# Mutating an antibody Fv against a DUF3299 protein

The target is a DUF3299 domain-containing protein from Alphaproteobacteria: MQSCRPFPGAVVAAVVIGWAMWATAQDYGQDYEQDAASVTAEGADAAIDEEPHERMDYRDALELGITPALPEIEDAVSWDLLITSTLGYDERFDELRPMFPPEVRALAGTQVKIVGFNIPLDSSGHRILLSLISPSCPFCLPGGPETVVEVEAVESIGMQLEPIILEGTFELIGDGVWTGRYFYRLTGARRIS

The starting Fv, numbered sequentially along each chain, is: VH: EVKLVESGEGLVKPGGSLKLSCAASGFKVGDAYMSWVRQTPEKRLDWVAYIMMLSDIIYYADTVKGRFTISRDNARNTLYLQMSSLKSEDTAMYYCTRISFAIEDDDDIVWGTGTTVTVSS VL: DIVMTQSQKFMSTSVGDRVSVTCKASQNYFDEVAWYQQKSGQSPKVVIYSANTRASGVPDRFTGSGSGTDFTLTISNVQSEDLAEYFCHQHWLHYSTFGGGTKLEIK

Computed backbone of the complex, before any changes:
């Protein structure tokens, strides 16, 4: 899907290219520079036109090669499975609750291996989200709770941009009271690579 | 006590530049998700820019992309917003914020006191 | 982008009444919704976070509810000091969007 175009023309050039600060001379009325800057951006927006780009579903971004895919890891839990969990409306409690397929439920309480991108939850490195979706994708819509695993790590996990592989005890969040945050937790987690 | 104090208020002409500072105390700016949020004269709140903890991953609102630069100086424990090619619609009160990715108590949501930017001919 | 919609721009009420401010998200994210109170001349102050958790020092008459896309801030037994503008806010990583605000006026 090719649903996003960059902002083009004079306005996009101003927006896309980082502007060097001319801080010290702003008050001198350096009209030459100020006139050039004011002409490039807003006066031409209607003529530039170019479609506003909305962020896209991460699966489309993967298909287009805009965001990196996770590597395939032998014996790891499949994200294709984990993303099948959804929120369902439970009329008895007048609220949304997680709906975990039987194959997902079967993972609960077991030791699993999962690959994902590291998103820190705090500076300790013991609490992270392990994510299907790269945090570096500028055009991706966020995924829902089915696209992340809340991690409680036994040792600090350092920040890195490349995917990491974790092993730990898989748990379902929301079999009781769901807090509106995550579906999955990995406890006692250790980094394998 | 966690505290954020912005400075750098100014009146600038369209096309001008201004640099805002946000001094942080009670935590290290490099250990937090930091952002700038602005409030227009019509009271609309718009986020402006966001920087991830422990990294240089940065996001900008489409309306400021290419014109504004968020940065931080860990040694001075300060967050910055360098603004250039300013437009009248950039007129607002600018707040520095720390809003934790996992919010577990109200200390995870911290707003600064705000500093005013006015862009006028 | 994610849009947070507060359909009521103004609400008028009386001391002792019950009032509900609503907010609708264009997409279902994690229920990481906060409610802010802003009085004239002040920074926004969080009163509810994570959809239904009251911030420290906030009176029991403030209640947050809802999940998915529909969120509500309820103020029971409204007091004169509750005169303020109220904003909902959804936050997830780099997606941070605010509702347009609802100004509560006390008759």
């Amino acid at each position: 899907m090719q649903s996003c175009r960059p902002f083009p023309g004079a306005v996009v050039a101003a927006v896309v290219i980082g502007w060097a600060m001319w801080a010290t001379a702003q008050d001198y009325g350096q009209d030459y520079e100020q006139d050039a800057a004011s002409v490039t951006a807003e006066g031409a927006d209607a003529a530039i036109d170019e479609e506003p780009h909305e962020r896209m579903d991460y699966r489309d971004a993967l298909e287009l090669g805009i965001t990196p895919a996770l590597p395939e890891i032998e014996d790891a839990v499949s994200w294709d499975l984990l993303i099948t969990s959804t929120l369902g409306y439970d009329e008895r409690f007048d609220e949304l609750r997680p709906m975990f397929p039987p194959e997902v439920r079967a993972l609960a309480g077991t030791q699993v291996k999962i690959v994902g991108f590291n998103i820190p939850l705090d500076s300790s490195g013991h609490r992270i989200l392990l994510s299907l979706i790269s945090p570096s994708c500028p055009f991706c819509l966020p995924g829902g709770p089915e696209t992340v695993v809340e991690v409680e790590a036994v040792e600090s996990i350092g920040m890195q941009l490349e995917p990491i592989i974790l092993e730990g005890t898989f748990e379902l969040i929301g079999d009781g009271v769901w807090t509106g945050r995550y579906f999955y937790r990995l406890t006692g987690a250790r980094r394998i690579s | 006590e966690v505290k954020l104090v912005e400075s750098g208020e100014g009146l600038v002409k369209p096309g001008g530049s201004l640099k805002l500072s946000c001094a942080a105390s009670g935590f290290k700016v490099g250990d937090a998700y930091m952002s700038w949020v602005r409030q227009t004269p019509e009271k609309r709140l718009d986020w402006v820019a966001y920087i991830m903890m422990l990294s240089d991953i940065i996001y900008y609102a489409d309306t400021v992309k290419g014109r504004f630069t968020i940065s931080r100086d860990n040694a001075r424990n300060t967050l910055y917003l360098q603004m250039s090619s300013l437009k009248s619609e950039d007129t607002a009160m600018y707040y520095c914020t720390r809003i934790s990715f996992a919010i577990e108590d109200d200390d995870d949501i911290v707003w600064g006191t705000g500093t005013t930017v006015t862009v006028s001919s | 982008d994610i849009v947070m919609t507060q359909s009521q721009k103004f609400m008028s009420t009386s001391v002792g009444d019950r009032v509900s401010v609503t907010c609708k998200a264009s997409q279902n994210y994690f229920d990481e919704v906060a409610w802010y109170q802003q009085k004239s001349g002040q920074s926004p102050k969080v009163v509810i976070y994570s959809a239904n958790t009251r911030a420290s020092g906030v009176p029991d008459r403030f209640t947050g509810s809802g999940s998915g896309t529909d969120f509500t801030l309820t103020i029971s037994n409204v007091q004169s000091e509750d005169l303020a503008e109220y904003f909902c806010h959804q936050h997830w990583l780099h997606y941070s969007t605010f509702g347009g605000g609802t100004k509560l006026e006390i008759k």

All structures and binding outcomes here come from computational prediction rather than measurement.

## Light-chain Q27W and W92L

Problem: Light-chain Q27 grazes target L141 and P142, while light-chain W92 rests against target L129 and Y182. Suppose someone swaps in Q27W and W92L. Is that a predicted upgrade?

Solution: No, more of a wash, so the starting design remains the parent, the best design so far. The new tryptophan lies against target L141 and P142, and the leucine meets only P142. A gain at one position may offset a loss at the other.

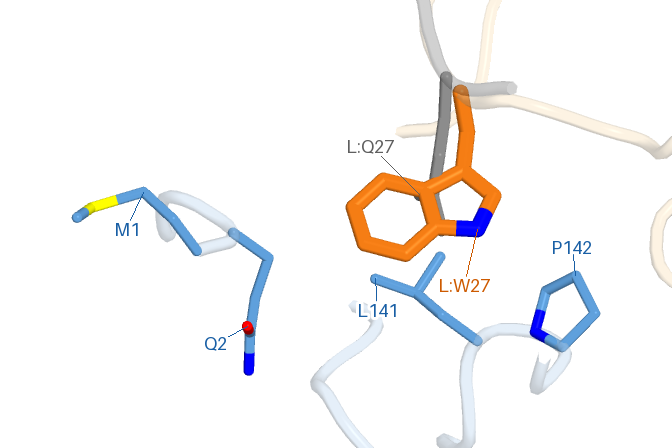
Light-chain Q27W, old side chain gray and new orange, with target M1, Q2, L141 and P142 in blue. Throughout, dashed lines are the polar contacts of just the one model drawn; the text goes by what most predictions agree on, which may be fewer bonds.

## Heavy-chain L54W and A102I

Problem: Heavy-chain L54 contacts target P120 and M159, and heavy-chain A102 just reaches target L121, R181 and Y182. Do L54W and A102I improve predicted binding?

Solution: No, they are roughly neutral, and the parent stays. Tryptophan adds target S123 and isoleucine meets target Y182, but heavy-chain S55 leaves target M159. These small changes may cancel.

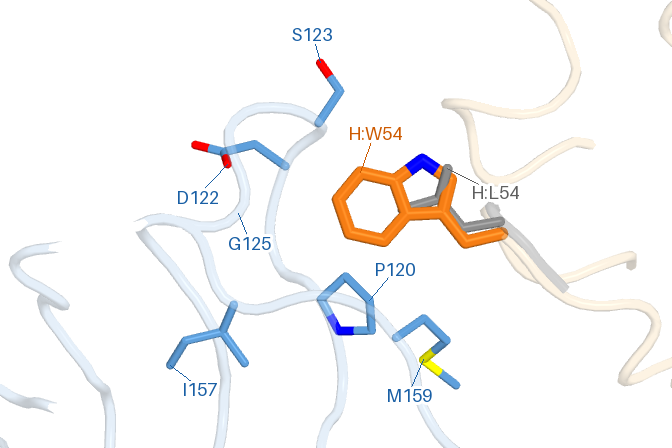
Heavy-chain L54W with target P120, D122, S123 and M159.

## Heavy-chain A102E and I109L, light-chain D31N

Problem: Heavy-chain A102 skims target L121, R181 and Y182, heavy-chain I109 has no lasting contact, and light-chain D31 shares a backbone hydrogen bond with target G180. After A102E, I109L and D31N, is the binder expected to attach better?

Solution: Yes, it is expected to attach better, and this variant becomes the parent. The glutamate fits against target L121, R181 and Y182, forming a salt bridge with target R127 and a hydrogen bond with Y182. Heavy-chain E104 switches its bridge from target R127 to R181, and the other two new residues make no stable contact. Pairing both arginines plausibly outweighs repulsion from nearby target E150, though no mutation is tested alone.

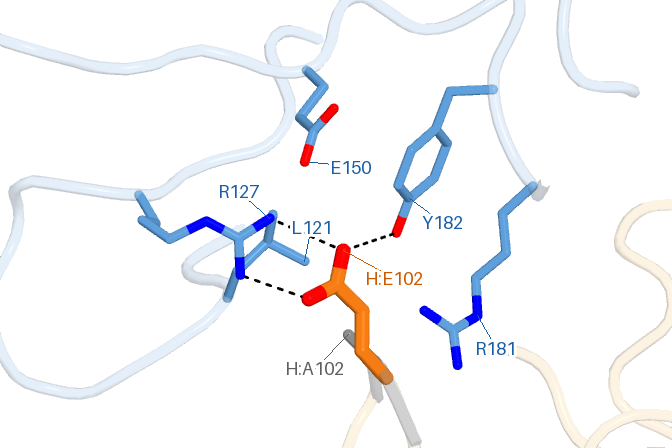
Heavy-chain A102E with target L121, R127, E150, R181 and Y182.

## Heavy-chain I58S

Problem: Heavy-chain I58 has no consistent target contact. Which bin fits the prediction for I58S: stronger binder, weaker binder or no change?

Solution: No change, and the parent is kept. Neighboring heavy-chain Y59 now leans on target P135, but serine finds no partner, which probably explains the indifference.

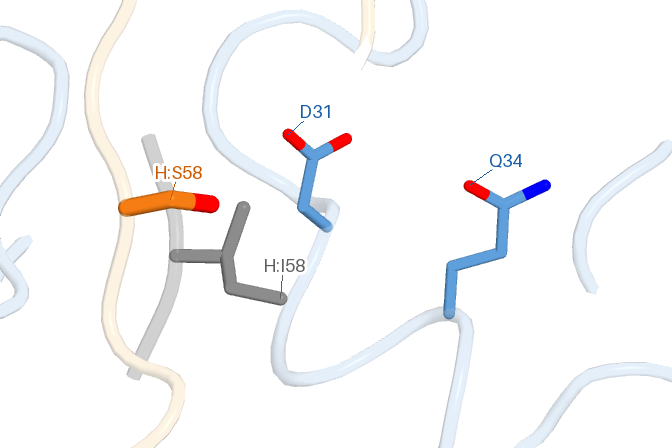
Heavy-chain I58S with target D31 and Q34.

## Heavy-chain Y33L, light-chain Y29I and H94M

Problem: Heavy-chain Y33 hydrogen-bonds to the backbone of target P120. Light-chain Y29 rests on target P142, and light-chain H94 grazes target C137. Would swapping in Y33L, Y29I and H94M be an upgrade?

Solution: No, a large predicted downgrade, so the parent stands. None of the replacements holds a contact, and the pose shifts. Losing the tyrosines is a likely cause, since aliphatic side chains offer neither a hydroxyl nor a flat ring to lay against proline.

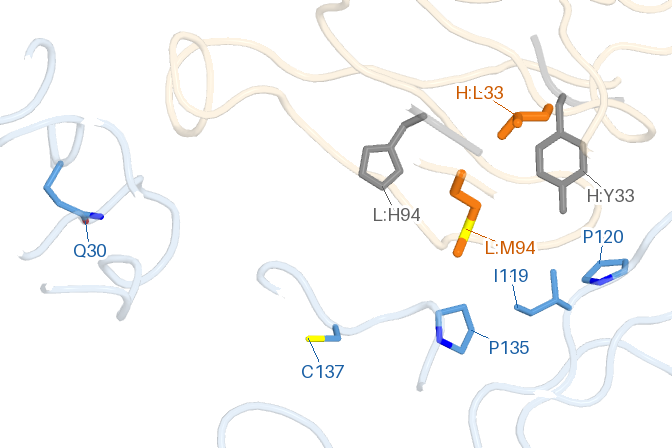
Light-chain H94M and heavy-chain Y33L with target I119, P120, P135 and C137.

## Heavy-chain I58N

Problem: The parent retains heavy-chain I58, which has no regular target partner. Does I58N improve modelled binding?

Solution: No, it is roughly neutral and is not kept. Asparagine, like serine, makes no lasting contact, suggesting that this side chain matters little to the interface.

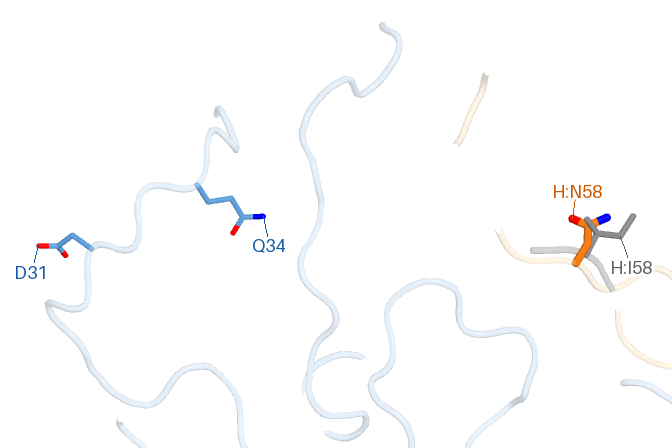
Heavy-chain I58N with target D31 and Q34.

## Light-chain F30T

Problem: Light-chain F30 nestles against target G144, P145, V148, R181 and Y182. Could you say whether the binder attaches better after F30T?

Solution: Yes, it is predicted to attach better, making this variant the parent. Threonine hydrogen-bonds to the backbone of target G180. In the shifted pose, light-chain W92 bonds to the backbone of target G143 and light-chain N28 meets target L87, although some contacts elsewhere disappear. A small polar residue probably lets the light-chain loops fit the target's backbone better.

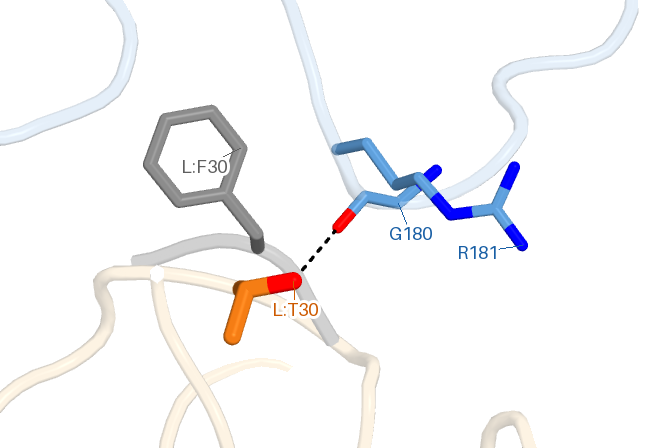
Light-chain F30T with target G180 and R181.

## Heavy-chain S55G and D56Y, light-chain Y29F

Problem: Heavy-chain S55 and D56 touch target M159 and A23, respectively. Light-chain Y29 lies along target P142 to G144 and hydrogen-bonds to the P142 backbone. Sort S55G, D56Y and Y29F together: stronger binder, weaker binder or no change?

Solution: A much weaker binder is predicted, and the parent stays. The new tyrosine engages target M159, Q160 and L161, but glycine loses its contact and phenylalanine lacks the hydrogen bond. Heavy-chain M53 and L54 also leave target P120. The missing hydroxyl and a more flexible heavy-chain loop may both contribute.

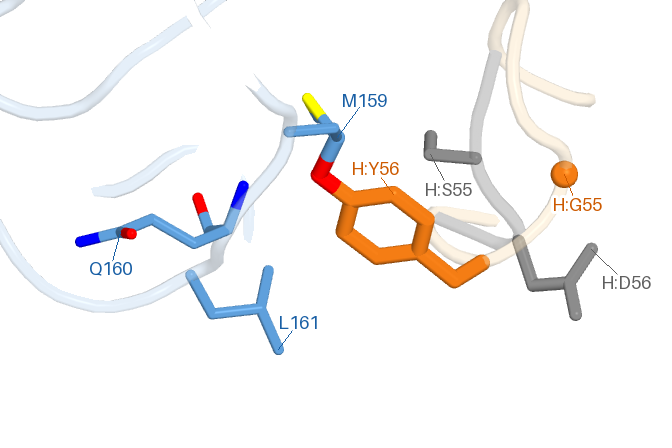
Heavy-chain D56Y and S55G with target M159, Q160 and L161.

## Heavy-chain I57V

Problem: Heavy-chain I57 sits against target P135 and L161. Suppose someone swaps in I57V. Is that a computed upgrade?

Solution: No, more of a wash, leaving the parent unchanged. The shorter valine only brushes target P135, S136 and L161. Heavy-chain M52 gains contacts with target I119, P120 and M159, which may compensate.

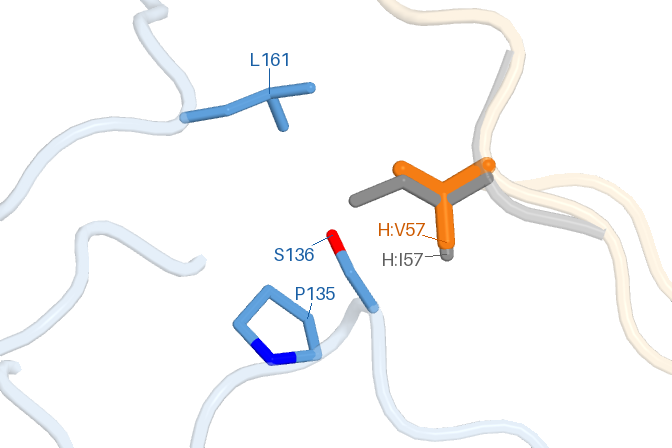
Heavy-chain I57V with target P135, S136 and L161.

## Heavy-chain F101L and E102L, light-chain Y95P

Problem: Heavy-chain F101 covers target I119, L121 and L129, and heavy-chain E102 bonds with target R127 and Y182. Light-chain Y95 contacts target R55, L141 and P142 and hydrogen-bonds to the C140 backbone. Do F101L, E102L and Y95P improve binding?

Solution: No, they make predicted binding far worse, so the parent remains. Heavy-chain L101 keeps only target L121, while the other replacements scarcely reach the target. The lost salt bridge and hydrogen bonds probably matter, but their effects cannot be separated.

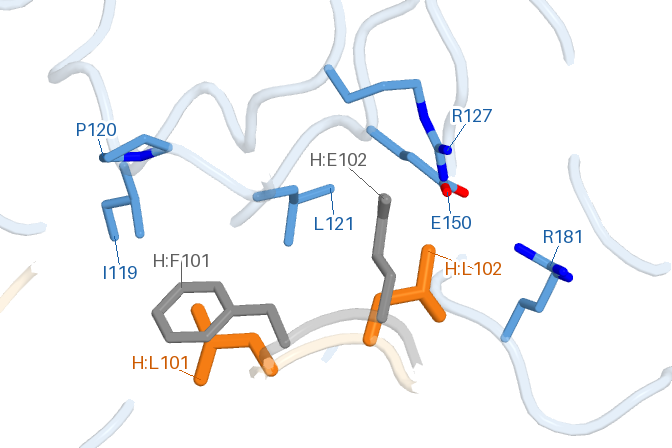
Heavy-chain E102L and F101L with target I119, L121, R127, E150 and R181.

## Heavy-chain F101I, light-chain E32Q

Problem: Heavy-chain F101 contacts target I119, L121 and L129, and light-chain E32 forms a salt bridge with target R181. After F101I and E32Q, does the binder attach better?

Solution: Yes, it attaches better in the prediction and becomes the parent. Isoleucine keeps target L121, heavy-chain M52 picks up target I119, and glutamine hydrogen-bonds to target R181. These contacts do not clearly explain the gain. With heavy-chain E104 already pairing with that arginine, a neutral partner might reduce crowding of negative charge.

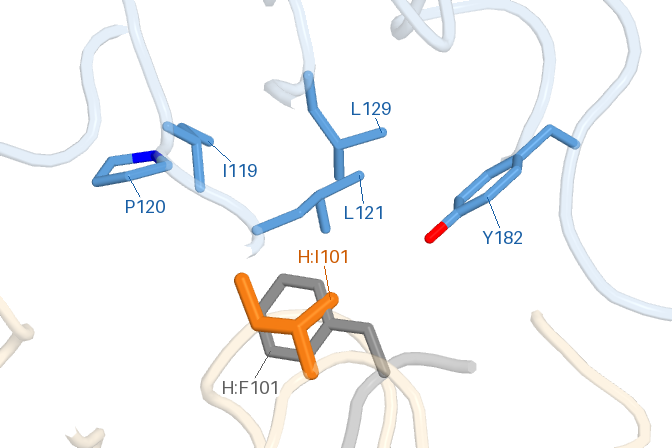
Heavy-chain F101I with target I119, L121, L129 and Y182.

## Heavy-chain Y33V and I103Y, light-chain N31L

Problem: Heavy-chain Y33 bonds to target P120, and heavy-chain I103 grazes target R181. Light-chain N31 now touches target W178 and G180, sharing a backbone hydrogen bond with the latter. Where do Y33V, I103Y and N31L together belong: stronger binder, weaker binder or no change?

Solution: A far weaker binder, as modelled, so the parent holds. Valine loses target P120, and the new tyrosine still only grazes target R181. Leucine keeps its packing, but both it and light-chain T30 lose their bonds to target G180. The missing backbone bonds are a plausible cause.

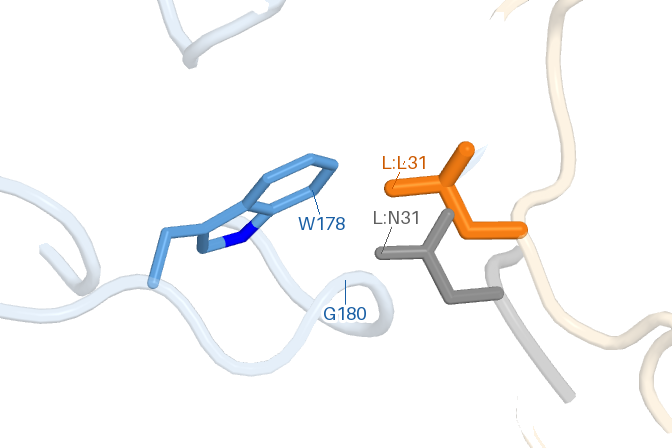
Light-chain N31L with target W178 and G180.

## Light-chain L93F

Problem: Light-chain L93 lightly brushes target L129 and P142. Would swapping in L93F be an upgrade?

Solution: No, a predicted downgrade, and it is dropped. Phenylalanine settles against target L129, so contacts alone do not explain the result. Its bulk may push the binder into a less favorable pose.

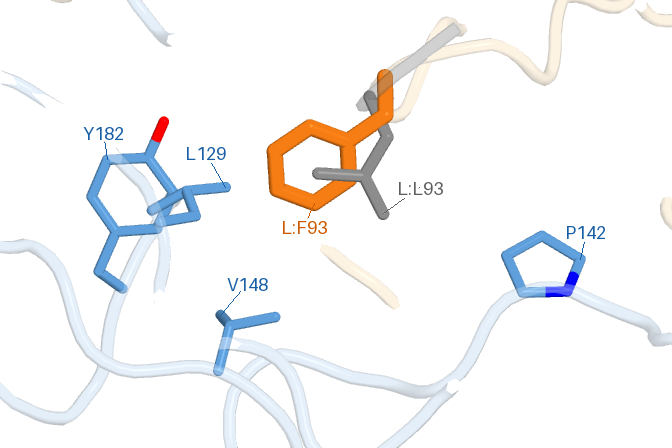
Light-chain L93F with target L129, P142, V148 and Y182.

## Heavy-chain E104M

Problem: Heavy-chain E104 lies against target R181 in a salt bridge. Does E104M improve predicted binding?

Solution: No, it is roughly neutral, and the parent is retained. Methionine hardly reaches target R181, and heavy-chain E102 also loses contact with that arginine. The bridge seems dispensable, perhaps because its attraction barely repays the cost of shedding water.

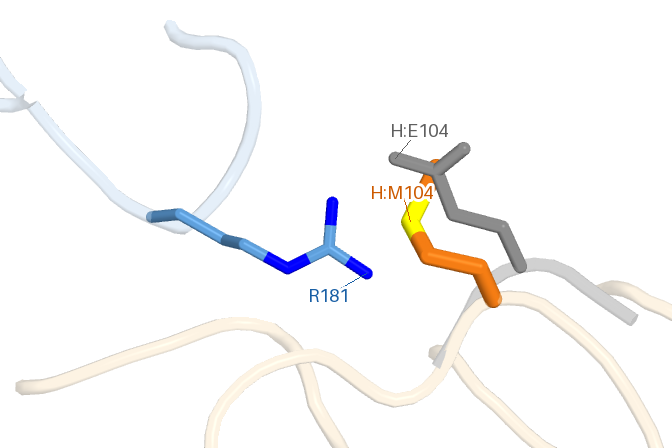
Heavy-chain E104M with target R181.

## Heavy-chain L54I, light-chain N28S and N31P

Problem: Heavy-chain L54 contacts target P120, S123 and M159. Light-chain N28 meets target L87, and light-chain N31 engages target W178 and G180. Could you say whether the binder attaches better after L54I, N28S and N31P?

Solution: No, it is predicted to attach less well, so the parent stays. Isoleucine loses target S123, and serine only skims target L87. Proline, which has no backbone NH, touches target G180 and R181 without the hydrogen bond. Light-chain Y29 also loses its bond to target P142, suggesting that its loop fits less well.

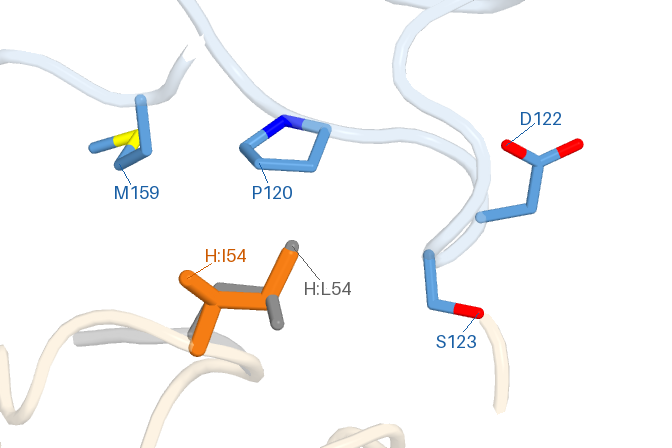
Heavy-chain L54I with target P120, D122, S123 and M159.

## The final design and what the target wants

The best design carries heavy-chain F101I, A102E and I109L with light-chain F30T, D31N and E32Q. It is predicted to bind far better than the start, with a confidently modelled interface.

Its sequence is: VH: EVKLVESGEGLVKPGGSLKLSCAASGFKVGDAYMSWVRQTPEKRLDWVAYIMMLSDIIYYADTVKGRFTISRDNARNTLYLQMSSLKSEDTAMYYCTRISIEIEDDDDLVWGTGTTVTVSS VL: DIVMTQSQKFMSTSVGDRVSVTCKASQNYTNQVAWYQQKSGQSPKVVIYSANTRASGVPDRFTGSGSGTDFTLTISNVQSEDLAEYFCHQHWLHYSTFGGGTKLEIK

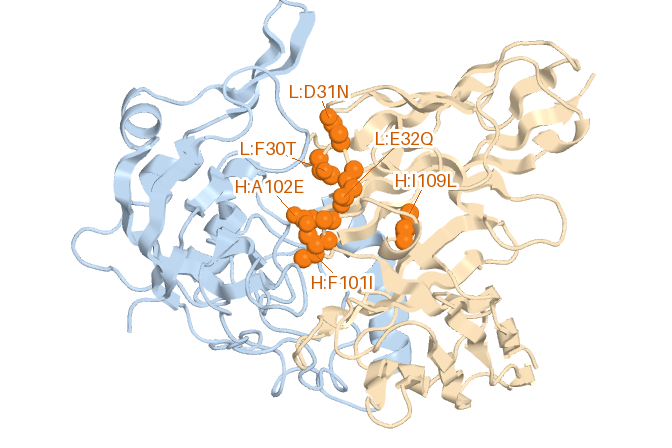
The final complex, with the target pale blue, the binder pale orange and the mutated side chains as orange spheres.

The predictions favor hydrogen bonds to the target's backbone: tyrosines at heavy-chain 33 and light-chain 29 and 95 reach target P120, P142 and C140, respectively. Threonine at light-chain 30, facing target G180, is the only gain traced to a single mutation. Evidence from combined mutations supports glutamate at heavy-chain 102 for target R127, glutamine at light-chain 32 for target R181, and isoleucine at heavy-chain 101 for target L121. Hydrophobic heavy-chain residues 52 to 54 and 57 cover target I119, P120, P135, M159 and L161.

Heavy-chain 57, 58 and 104 tolerate the mutations tried. The predictions disfavor phenylalanine at light-chain 93, along with combinations that remove those three tyrosines, replace the glutamate at heavy-chain 102 with leucine, or put leucine or proline at light-chain 31.